Side-chain swaps in a minibinder against a Caulobacter plasmid stabilization protein

The target was a plasmid stabilization protein from Caulobacter, or possibly one domain of it.

Target sequence: MRRIRFSRRAKLDLIGIGDWIAKDRPCAARRFVEALVERTAGLSDNPELGPARPIYGAGIRGLSFPPYIILYRFSDLDVFIERVIHGARLPKNIR

Starting binder, a 74-residue miniprotein: GWRRLLLFFIDVLDGSILSEEEIREEVREGKKEDPEGLREILEKLKRLEGRIPEEQREFYERAIEIIEEVLKER

Structure prediction before any mutation:
């Protein structure tokens, strides 16, 4: 099993997602973002669950949590959650 | 608020929280802000325990125990 690591940018992505939802549905915001985070725990023992997404960078895989994509890479010991982006965004709009 | 509970959840999962004192502080503040949310976090952590690498497991289980202790406090 691999350790799940979140980048600083991924944490900011998650807070931004929660802030967006909370504008209309504050109670739902926490639960949605926590479910997304919980989804990443499955990568610990199945890091290839998300398909390769080379358009986002070499070694990047994407795990779907609609409408978002969890962008990550992995090594023998770790899964690195790099970003959580809206699935409609183009790679040049990421950053 | 919800940001505190979210960041706490992430930090337990990725092993960023390394001290019992940090866990107690975050859990007590989280309980004050959203006790139902803290109970939901506890249930998620328990559900995910089988996905935690061996080197994290002792600390992860300790975090669960501390949450349970604080939820029983007045």
């Amino acid at each position: 099993m691999r350790r799940i690591r979140f980048s600083r940018r991924a944490k900011l992505d998650l807070i931004g997602i929660g802030d967006w939802i909370a504008k209309d549905r504050p109670c739902a915001a926490r639960r949605f973002v926590e479910a997304l985070v919980e989804r990443t725990a499955g990568l610990s023992d199945n890091p290839e669950l998300g398909p390769a997404r080379p358009i986002y960078g070499a070694g990047i895989r994407g795990l779907s949590f609609p409408p978002y994509i969890i962008l990550y890479r992995f090594s023998d010991l770790d899964v690195f959650i790099e970003r959580v982006i809206h699935g409609a965004r183009l790679p040049k709009n990421i950053r | 608020g919800w940001r505190r509970l979210l960041l706490f959840f992430i930090d337990v999962l990725d092993g960023s929280i390394l001290s019992e004192e940090e866990i107690r502080e975050e859990v007590r503040e989280g309980k004050k802000e959203d006790p139902e949310g803290l109970r939901e976090i506890l249930e998620k952590l328990k559900r995910l325990e089988g996905r935690i690498p061996e080197e994290q497991r002792e600390f992860y289980e300790r975090a669960i125990e501390i949450i349970e202790e604080v939820l029983k406090e007045r």

The site comprised the target's N-terminus and first strand (Met1 to Phe6) and helical stretches from Lys11 to Asp19 and Arg30 to Asp45, mixing hydrophobic and charged side chains. The binder faced it mainly with helices 1 and 3. All structures and binding effects described here were inferred by computation, not observed. Each variant was made from, and compared with, the incumbent, the best design up to that point. Residues belong to the binder unless identified as the target's.

(1) With Ile10Leu/Asp14Tyr/Glu40Gln applied, binding was predicted to weaken greatly. In the incumbent, Ile10 lay against target Phe6 and Val37, Asp14 made a backbone hydrogen bond with target Arg3, and Glu40 formed salt bridges with target Arg30 and Arg31. The variant could not be placed reliably. Altered hydrophobic shape, added bulk and lost charge were all possible causes.

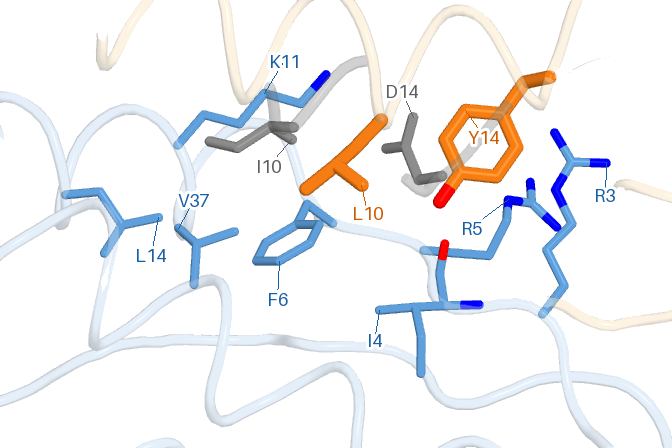
Asp14Tyr and Ile10Leu, overlaid on the incumbent's pose near target Arg3, Phe6, Lys11 and Val37, with old side chains gray, new ones orange and target residues blue. These views use one predicted model apiece and draw its polar contacts as dashes; some don't hold up in repeat predictions, and the text doesn't count them.

(2) After Arg3Tyr/Gln56Glu, the predicted affinity was far lower. Arg3 had formed a salt bridge with target Asp19, while Gln56, in helix 4, had rested against target Arg3. No dependable binding mode emerged. Tyrosine cannot supply the positive charge that suited the aspartate, although its effect was not separated from that of Glu56.

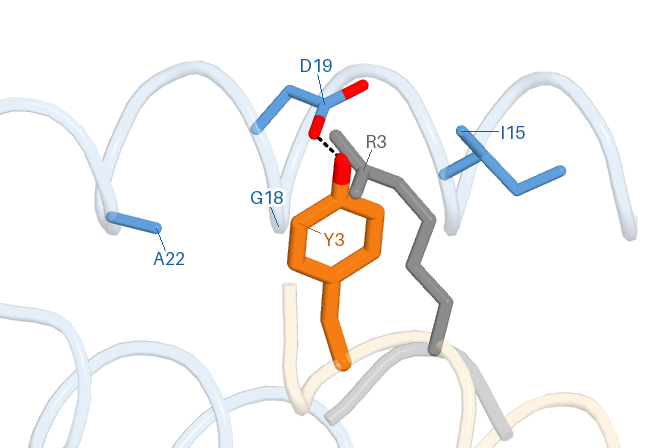
Arg3Tyr beside target Ile15, Gly18, Asp19 and Ala22.

(3) The Leu13Ile/Arg47Ala variant was computed to bind less tightly than the incumbent. Position 13 remained at the fringe of the interface, whereas Ala47 gave up the salt bridge from Arg47 to target Glu38. Lys44 switched its pairing from target Glu34 to Glu38, and Arg51 lost its bridge to target Asp45. Thinner charge pairing along helix 3 was a plausible cause.

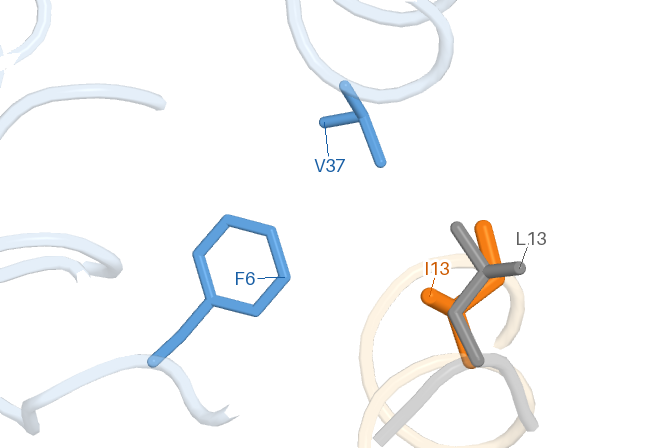
Leu13Ile beside target Phe6 and Val37.

(4) Arg3Glu/Leu7Lys appeared, in the model, to hurt binding. Glu3 touched target Ile15 but put a negative charge near target Asp19, where arginine had formed a salt bridge. Lys7 lost the hydrophobic contact that leucine had made with target Ile15. Either the repulsion or the lost packing could have contributed.

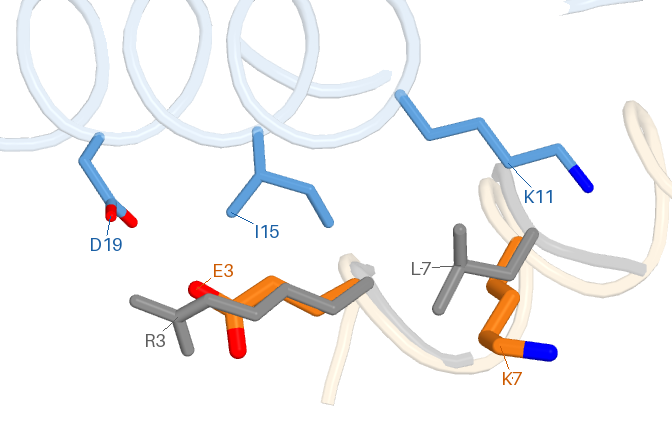
Arg3Glu and Leu7Lys near target Lys11, Ile15 and Asp19.

(5) Arg3Trp/Asp34Arg sharply lowered the predicted affinity. Both original residues had formed salt bridges, Arg3 with target Asp19 and the loop residue Asp34 with target Arg30. The variant's position on the target was uncertain, but chemically one swap removed a complementary charge and the other reversed one.

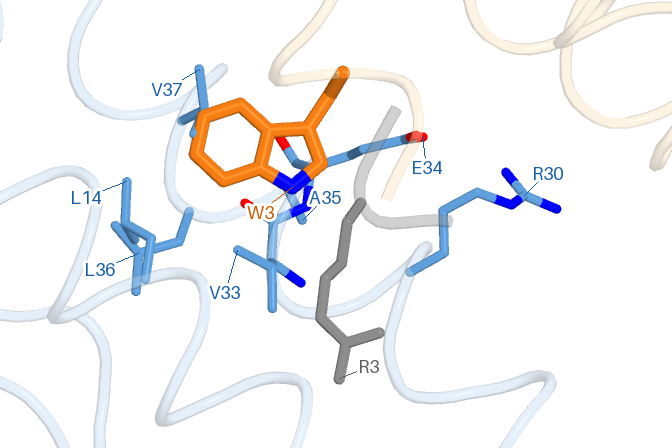
Arg3Trp, overlaid on the incumbent's pose, with target Leu14, Arg30, Val33, Glu34 and Val37.

(6) When Phe9Ile/Leu13Phe was applied, the modelled interaction weakened greatly. Phe9 had covered target Glu34 and Val37, whereas Ile9 made no lasting contact. The larger Phe13 reached target Ile4, Phe6, Val37 and Ala41. Meanwhile, Ile10 traded target Val37 for Leu14 and Val33, and Trp2 and Ile41 each lost a contact. Relocating the aromatic ring may have disturbed the seating of helix 1.

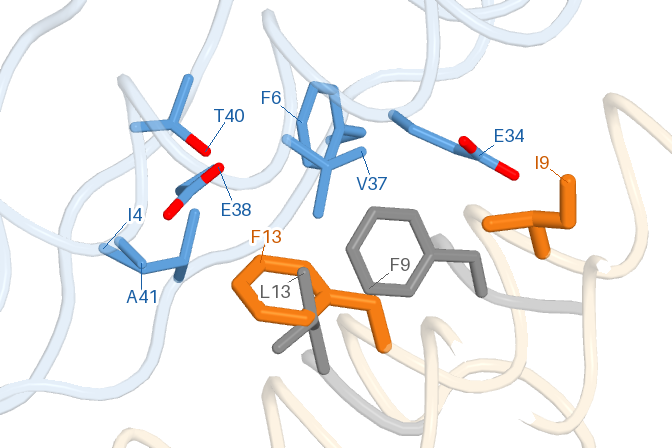
Leu13Phe and Phe9Ile among target Ile4, Phe6, Glu34, Val37 and Ala41.

(7) After Leu48Val/Arg51Lys, the predicted affinity was higher, and this variant became the incumbent. Val48 retained leucine's contacts with target Glu38 and Ala41. Lys51 kept the backbone hydrogen bond with target Ser44 and the salt bridge to target Asp45, now lying against that aspartate instead of target Gly42. Trp2 additionally reached target Val33, and Phe9 reached target Glu38. Smaller side chains of the same character may have let the binder settle closer.

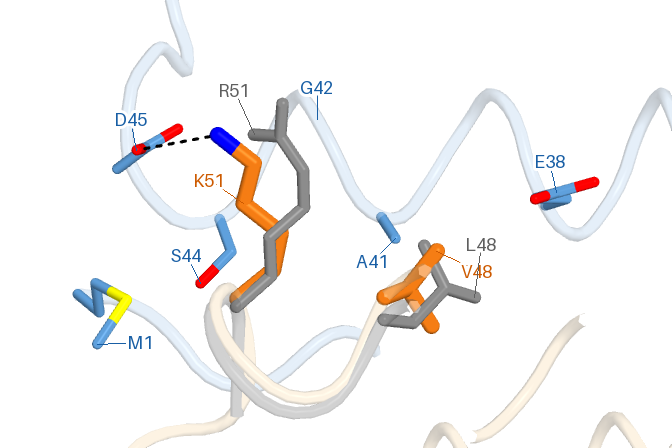
Arg51Lys and Leu48Val beside target Glu38, Ala41, Gly42, Ser44 and Asp45.

(8) The Leu5Arg/Phe9Leu variant was predicted to bind far less tightly than the incumbent. Leu5 had only grazed target Arg30 and Glu34, while Phe9 had spanned target Glu34, Val37 and Glu38. No convincing complex resulted. A new positive charge near target Arg30 could have been responsible, as could the reshaped side chain at position 9.

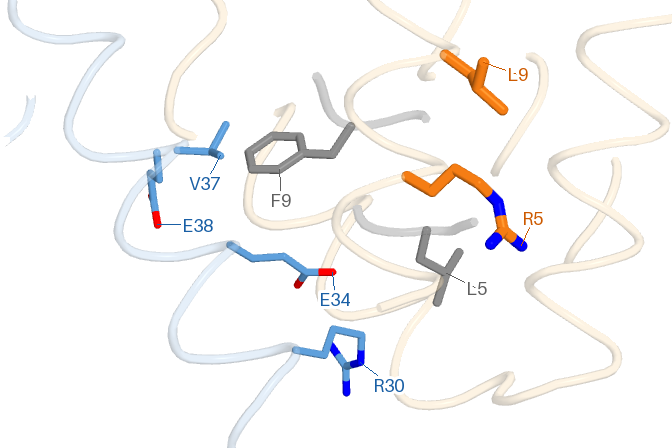
Phe9Leu and Leu5Arg, overlaid on the incumbent's pose near target Arg30, Glu34, Val37 and Glu38.

(9) Phe9Val/Asp14Ser seemed to matter little for predicted binding, and the incumbent was retained. Val9 touched target Val33 and Val37 but left the glutamates that the ring had covered. Asp14 had only marginal contacts in the incumbent, whereas Ser14 made backbone hydrogen bonds with target Arg3 and Ile4. Elsewhere, Leu6 replaced Leu7 against target Ile15, and Trp2 shifted its contacts. Gains and losses may have cancelled, and the ring at position 9 appeared dispensable in this combination.

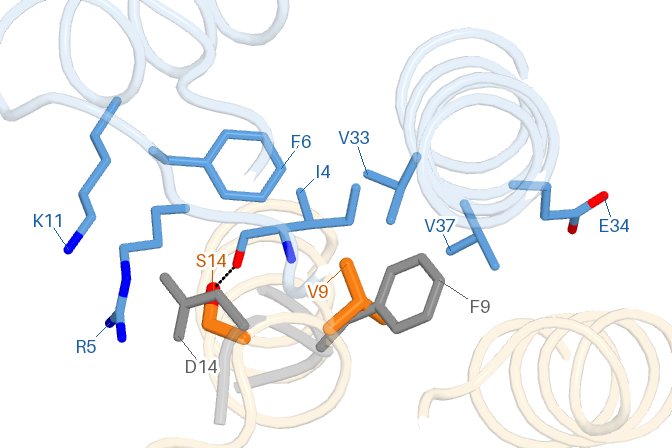
Asp14Ser and Phe9Val near target Ile4, Phe6, Lys11, Val33 and Val37.

(10) Leu6Lys/Lys44His greatly reduced the computed affinity. Leu6 had sat against target Val33, and Lys44 had run alongside target Glu34 and Glu38. The binder could no longer be positioned with confidence. Lysine would bring charge to a hydrophobic contact, while the shorter, mostly neutral histidine would probably complement the glutamates less well.

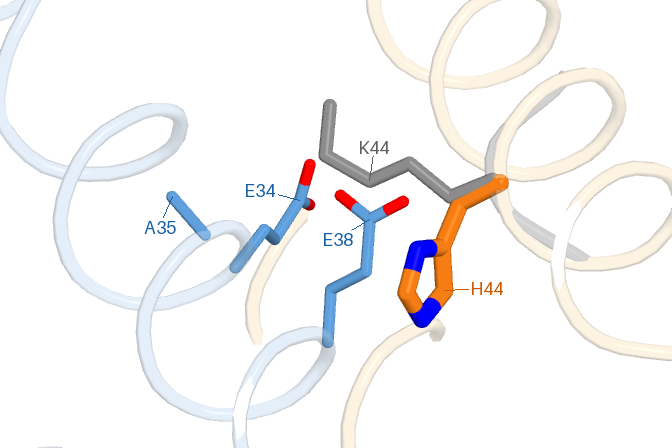
Lys44His, overlaid on the incumbent's pose beside target Glu34, Ala35 and Glu38.

(11) With Trp2Leu/Ile41Lys applied, binding was expected to weaken substantially. Trp2 had spread across target Ile15, Gly18, Asp19, Arg30 and Val33, and Ile41 had touched target Glu34. No reliable arrangement was found. Leucine probably could not fill the broad space beside the target's glycine, though the new charge at position 41 may also have been disruptive.

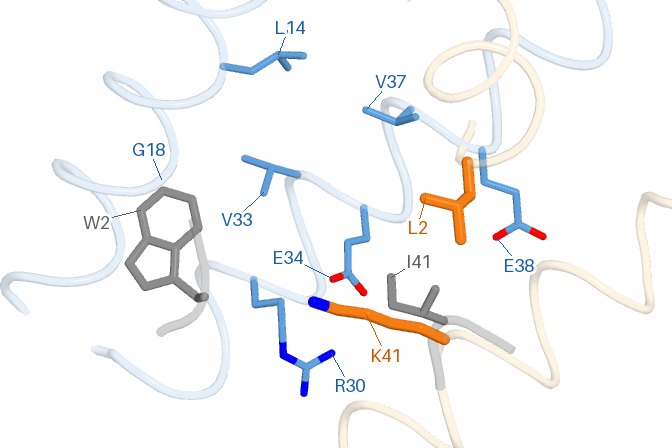
Trp2Leu and Ile41Lys, overlaid on the incumbent's pose near target Gly18, Arg30, Val33 and Glu34.

(12) After Ile10Val/Asp34Arg, the modelled affinity was much lower. Val10 preserved isoleucine's contacts with target Phe6, Lys11 and Val37. Arg34 lost the salt bridge to target Arg30 and merely brushed target Cys27. Trp2 also left target Val33, although Asp14 gained a bridge to target Lys11. The charge reversal, shared with variant 5, was the likelier cause but was never tested alone.

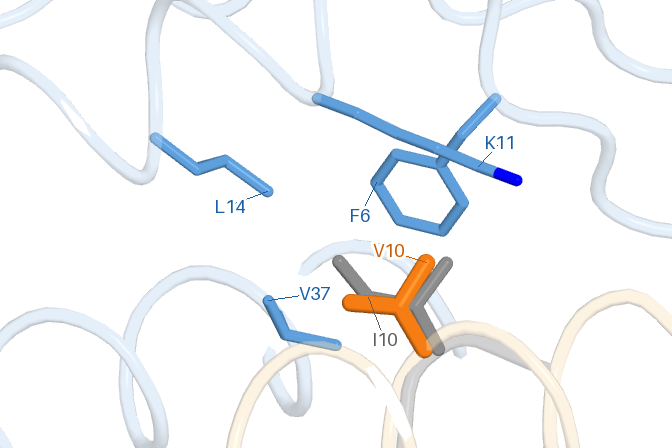
Ile10Val among target Phe6, Lys11, Leu14 and Val37.

(13) The Gly37Trp/Pro53Tyr variant was computed to bind much less tightly than the incumbent. Gly37, in helix 3, had lain just within reach of target Arg30, and the loop residue Pro53 had nestled against target Met1, Arg2 and Arg3. The variant's placement was unresolved. Large rings may have crowded either site, and removing proline may have loosened the loop.

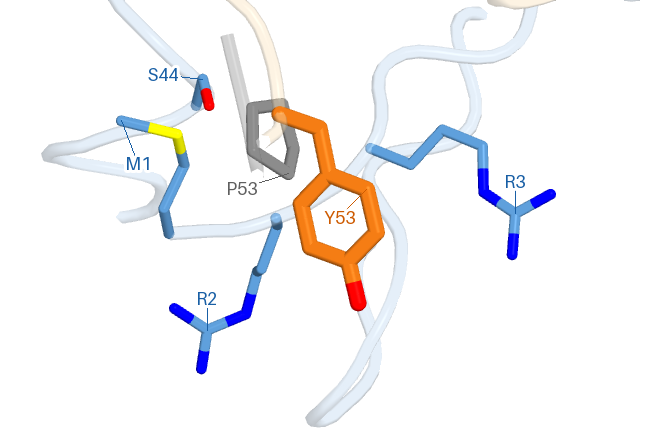
Pro53Tyr beside target Met1, Arg2, Arg3 and Ser44.

(14) Asp14Phe/Asp34Trp/Arg57Gln appeared to hurt predicted binding severely. Asp14 had bordered the target's first strand and Lys11, Asp34 had paired with target Arg30, and Arg57 had scarcely reached target Met1. No trustworthy complex was obtained. Replacing acids with bulky aromatics near basic target residues was a plausible liability.

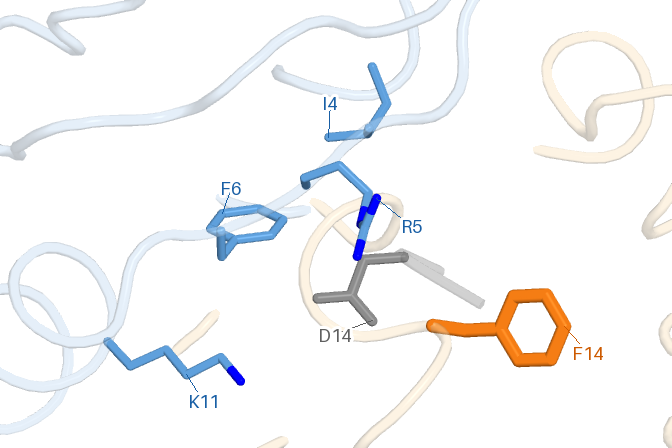
Asp14Phe, overlaid on the incumbent's pose near target Ile4, Arg5, Phe6 and Lys11.

(15) Ile10Ala/Arg47Met/Gln56Arg lowered the predicted affinity by a wide margin, and the binding mode was uncertain. Each swap had a possible cost. Alanine would leave space where Ile10 had met target Phe6, Lys11 and Val37. Methionine could not reproduce the salt bridge to target Glu38, and Arg56 would put like charge where glutamine had touched target Arg3.

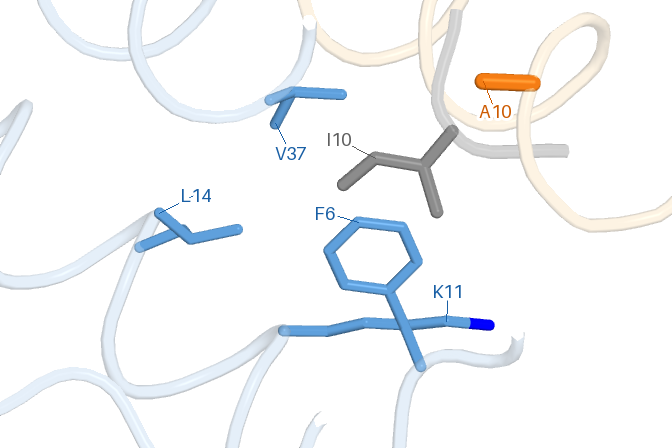
Ile10Ala, overlaid on the incumbent's pose among target Phe6, Lys11, Leu14 and Val37.

(16) When Asp14Asn/Arg47His was applied, predicted binding weakened greatly. Asn14 replaced marginal contacts with a hydrogen bond to the backbone of target Phe6. His47 hardly reached target Glu38, and Lys44 took over that salt bridge. As in variants 3 and 15, the loss of Arg47 accompanied a decline, but the contacts did not account for its size.

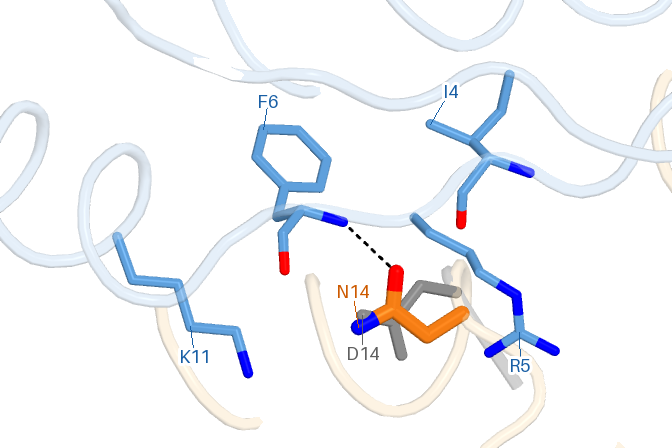
Asp14Asn beside target Ile4, Arg5, Phe6 and Lys11.

(17) After Leu5Phe/Gly37Ser, the computed affinity was about the same, and the incumbent stood. Both positions had been peripheral and now engaged target Arg30, with Ser37 forming a hydrogen bond to it. However, Asp34 lost its salt bridge to that arginine, and Leu7 left target Ile15. The new contacts may simply have substituted for the old.

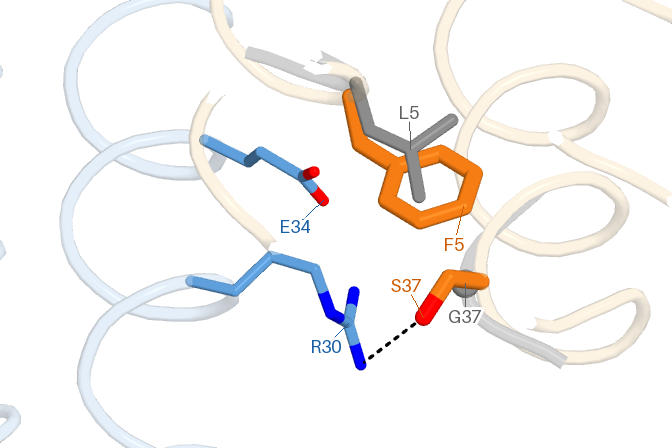
Leu5Phe and Gly37Ser near target Arg30 and Glu34.

(18) The Asp14Glu/Arg74Gln variant was predicted to bind more tightly than the incumbent and replaced it. Where aspartate had made only glancing contacts, Glu14 lay against target Arg5 and Phe6, hydrogen-bonded to the backbone of the latter and formed a salt bridge with target Lys11. Position 74 had no stable target contact before or after. The extra methylene of glutamate probably supplied useful reach, although the swaps were not separated.

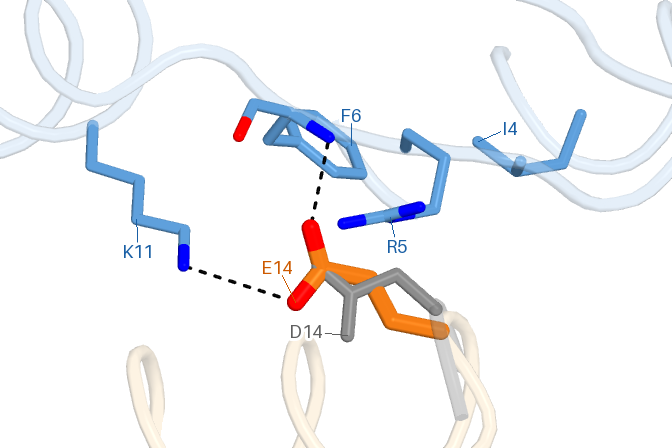
Asp14Glu beside target Ile4, Arg5, Phe6 and Lys11.

(19) Trp2Tyr/Lys44Arg/Glu49Ala seemed to help predicted binding, and all were carried forward. Tyr2 kept aromatic contact with target Gly18, Arg30 and Val33, while adding hydrogen bonds to the backbone of target Ile15 and Asp19 and to the Asp19 side chain. Arg44 formed salt bridges with target Glu34 and Glu38, which lysine had only touched in the incumbent, and reached target Ala35. Position 49 stayed off the interface, and Arg3 gained contact with target Ile15. The hydroxyl and the broad guanidinium group were both plausible contributors.

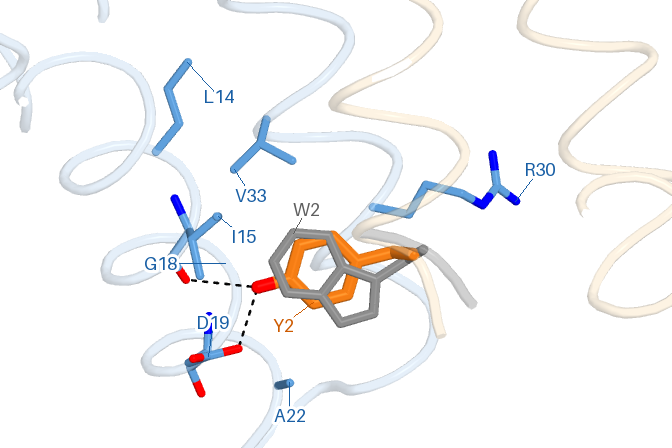
Trp2Tyr among target Ile15, Gly18, Asp19, Arg30 and Val33.

Variant 19 was the best design overall, with a confidently modelled interface and far stronger predicted binding than the starting binder. It carried Trp2Tyr/Asp14Glu/Lys44Arg/Leu48Val/Glu49Ala/Arg51Lys/Arg74Gln.

Final sequence: GYRRLLLFFIDVLEGSILSEEEIREEVREGKKEDPEGLREILERLKRVAGKIPEEQREFYERAIEIIEEVLKEQ

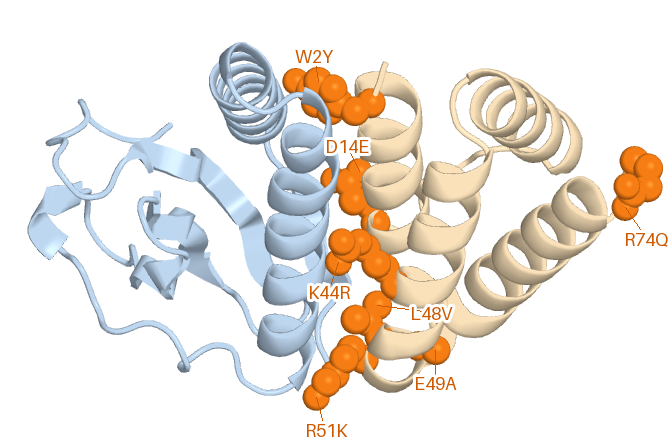
The whole final complex, with the target pale blue, the binder pale orange and side chains differing from the start shown as orange spheres.

Because swaps were always combined, preferences at single positions remained inferences. On helix 1, the predictions favored an aromatic residue at position 2 beside target Gly18, preferably tyrosine, which could also hydrogen-bond to target Asp19. They favored hydrophobic Leu6, Phe9 and Ile10 against target Val33, Val37 and Phe6, although valine at position 9 was tolerated alongside Ser14.

Around this core, the predictions favored complementary charges of sufficient reach: Arg3 for target Asp19, Glu14 for target Lys11, Arg44 and Arg47 for target Glu34 and Glu38, and Lys51 for target Asp45. Asp34 and Glu40 supplied acids near target Arg30, while compact Val48 met target Ala41, and Pro53 and Gln56 met the target's N-terminal segment. The predictions argued against removing the positive charge at position 3 or 47, reversing the charge at 34, introducing lysine at 6 or 7, replacing Ile10, and placing bulky aromatics at 14, 34, 37 or 53.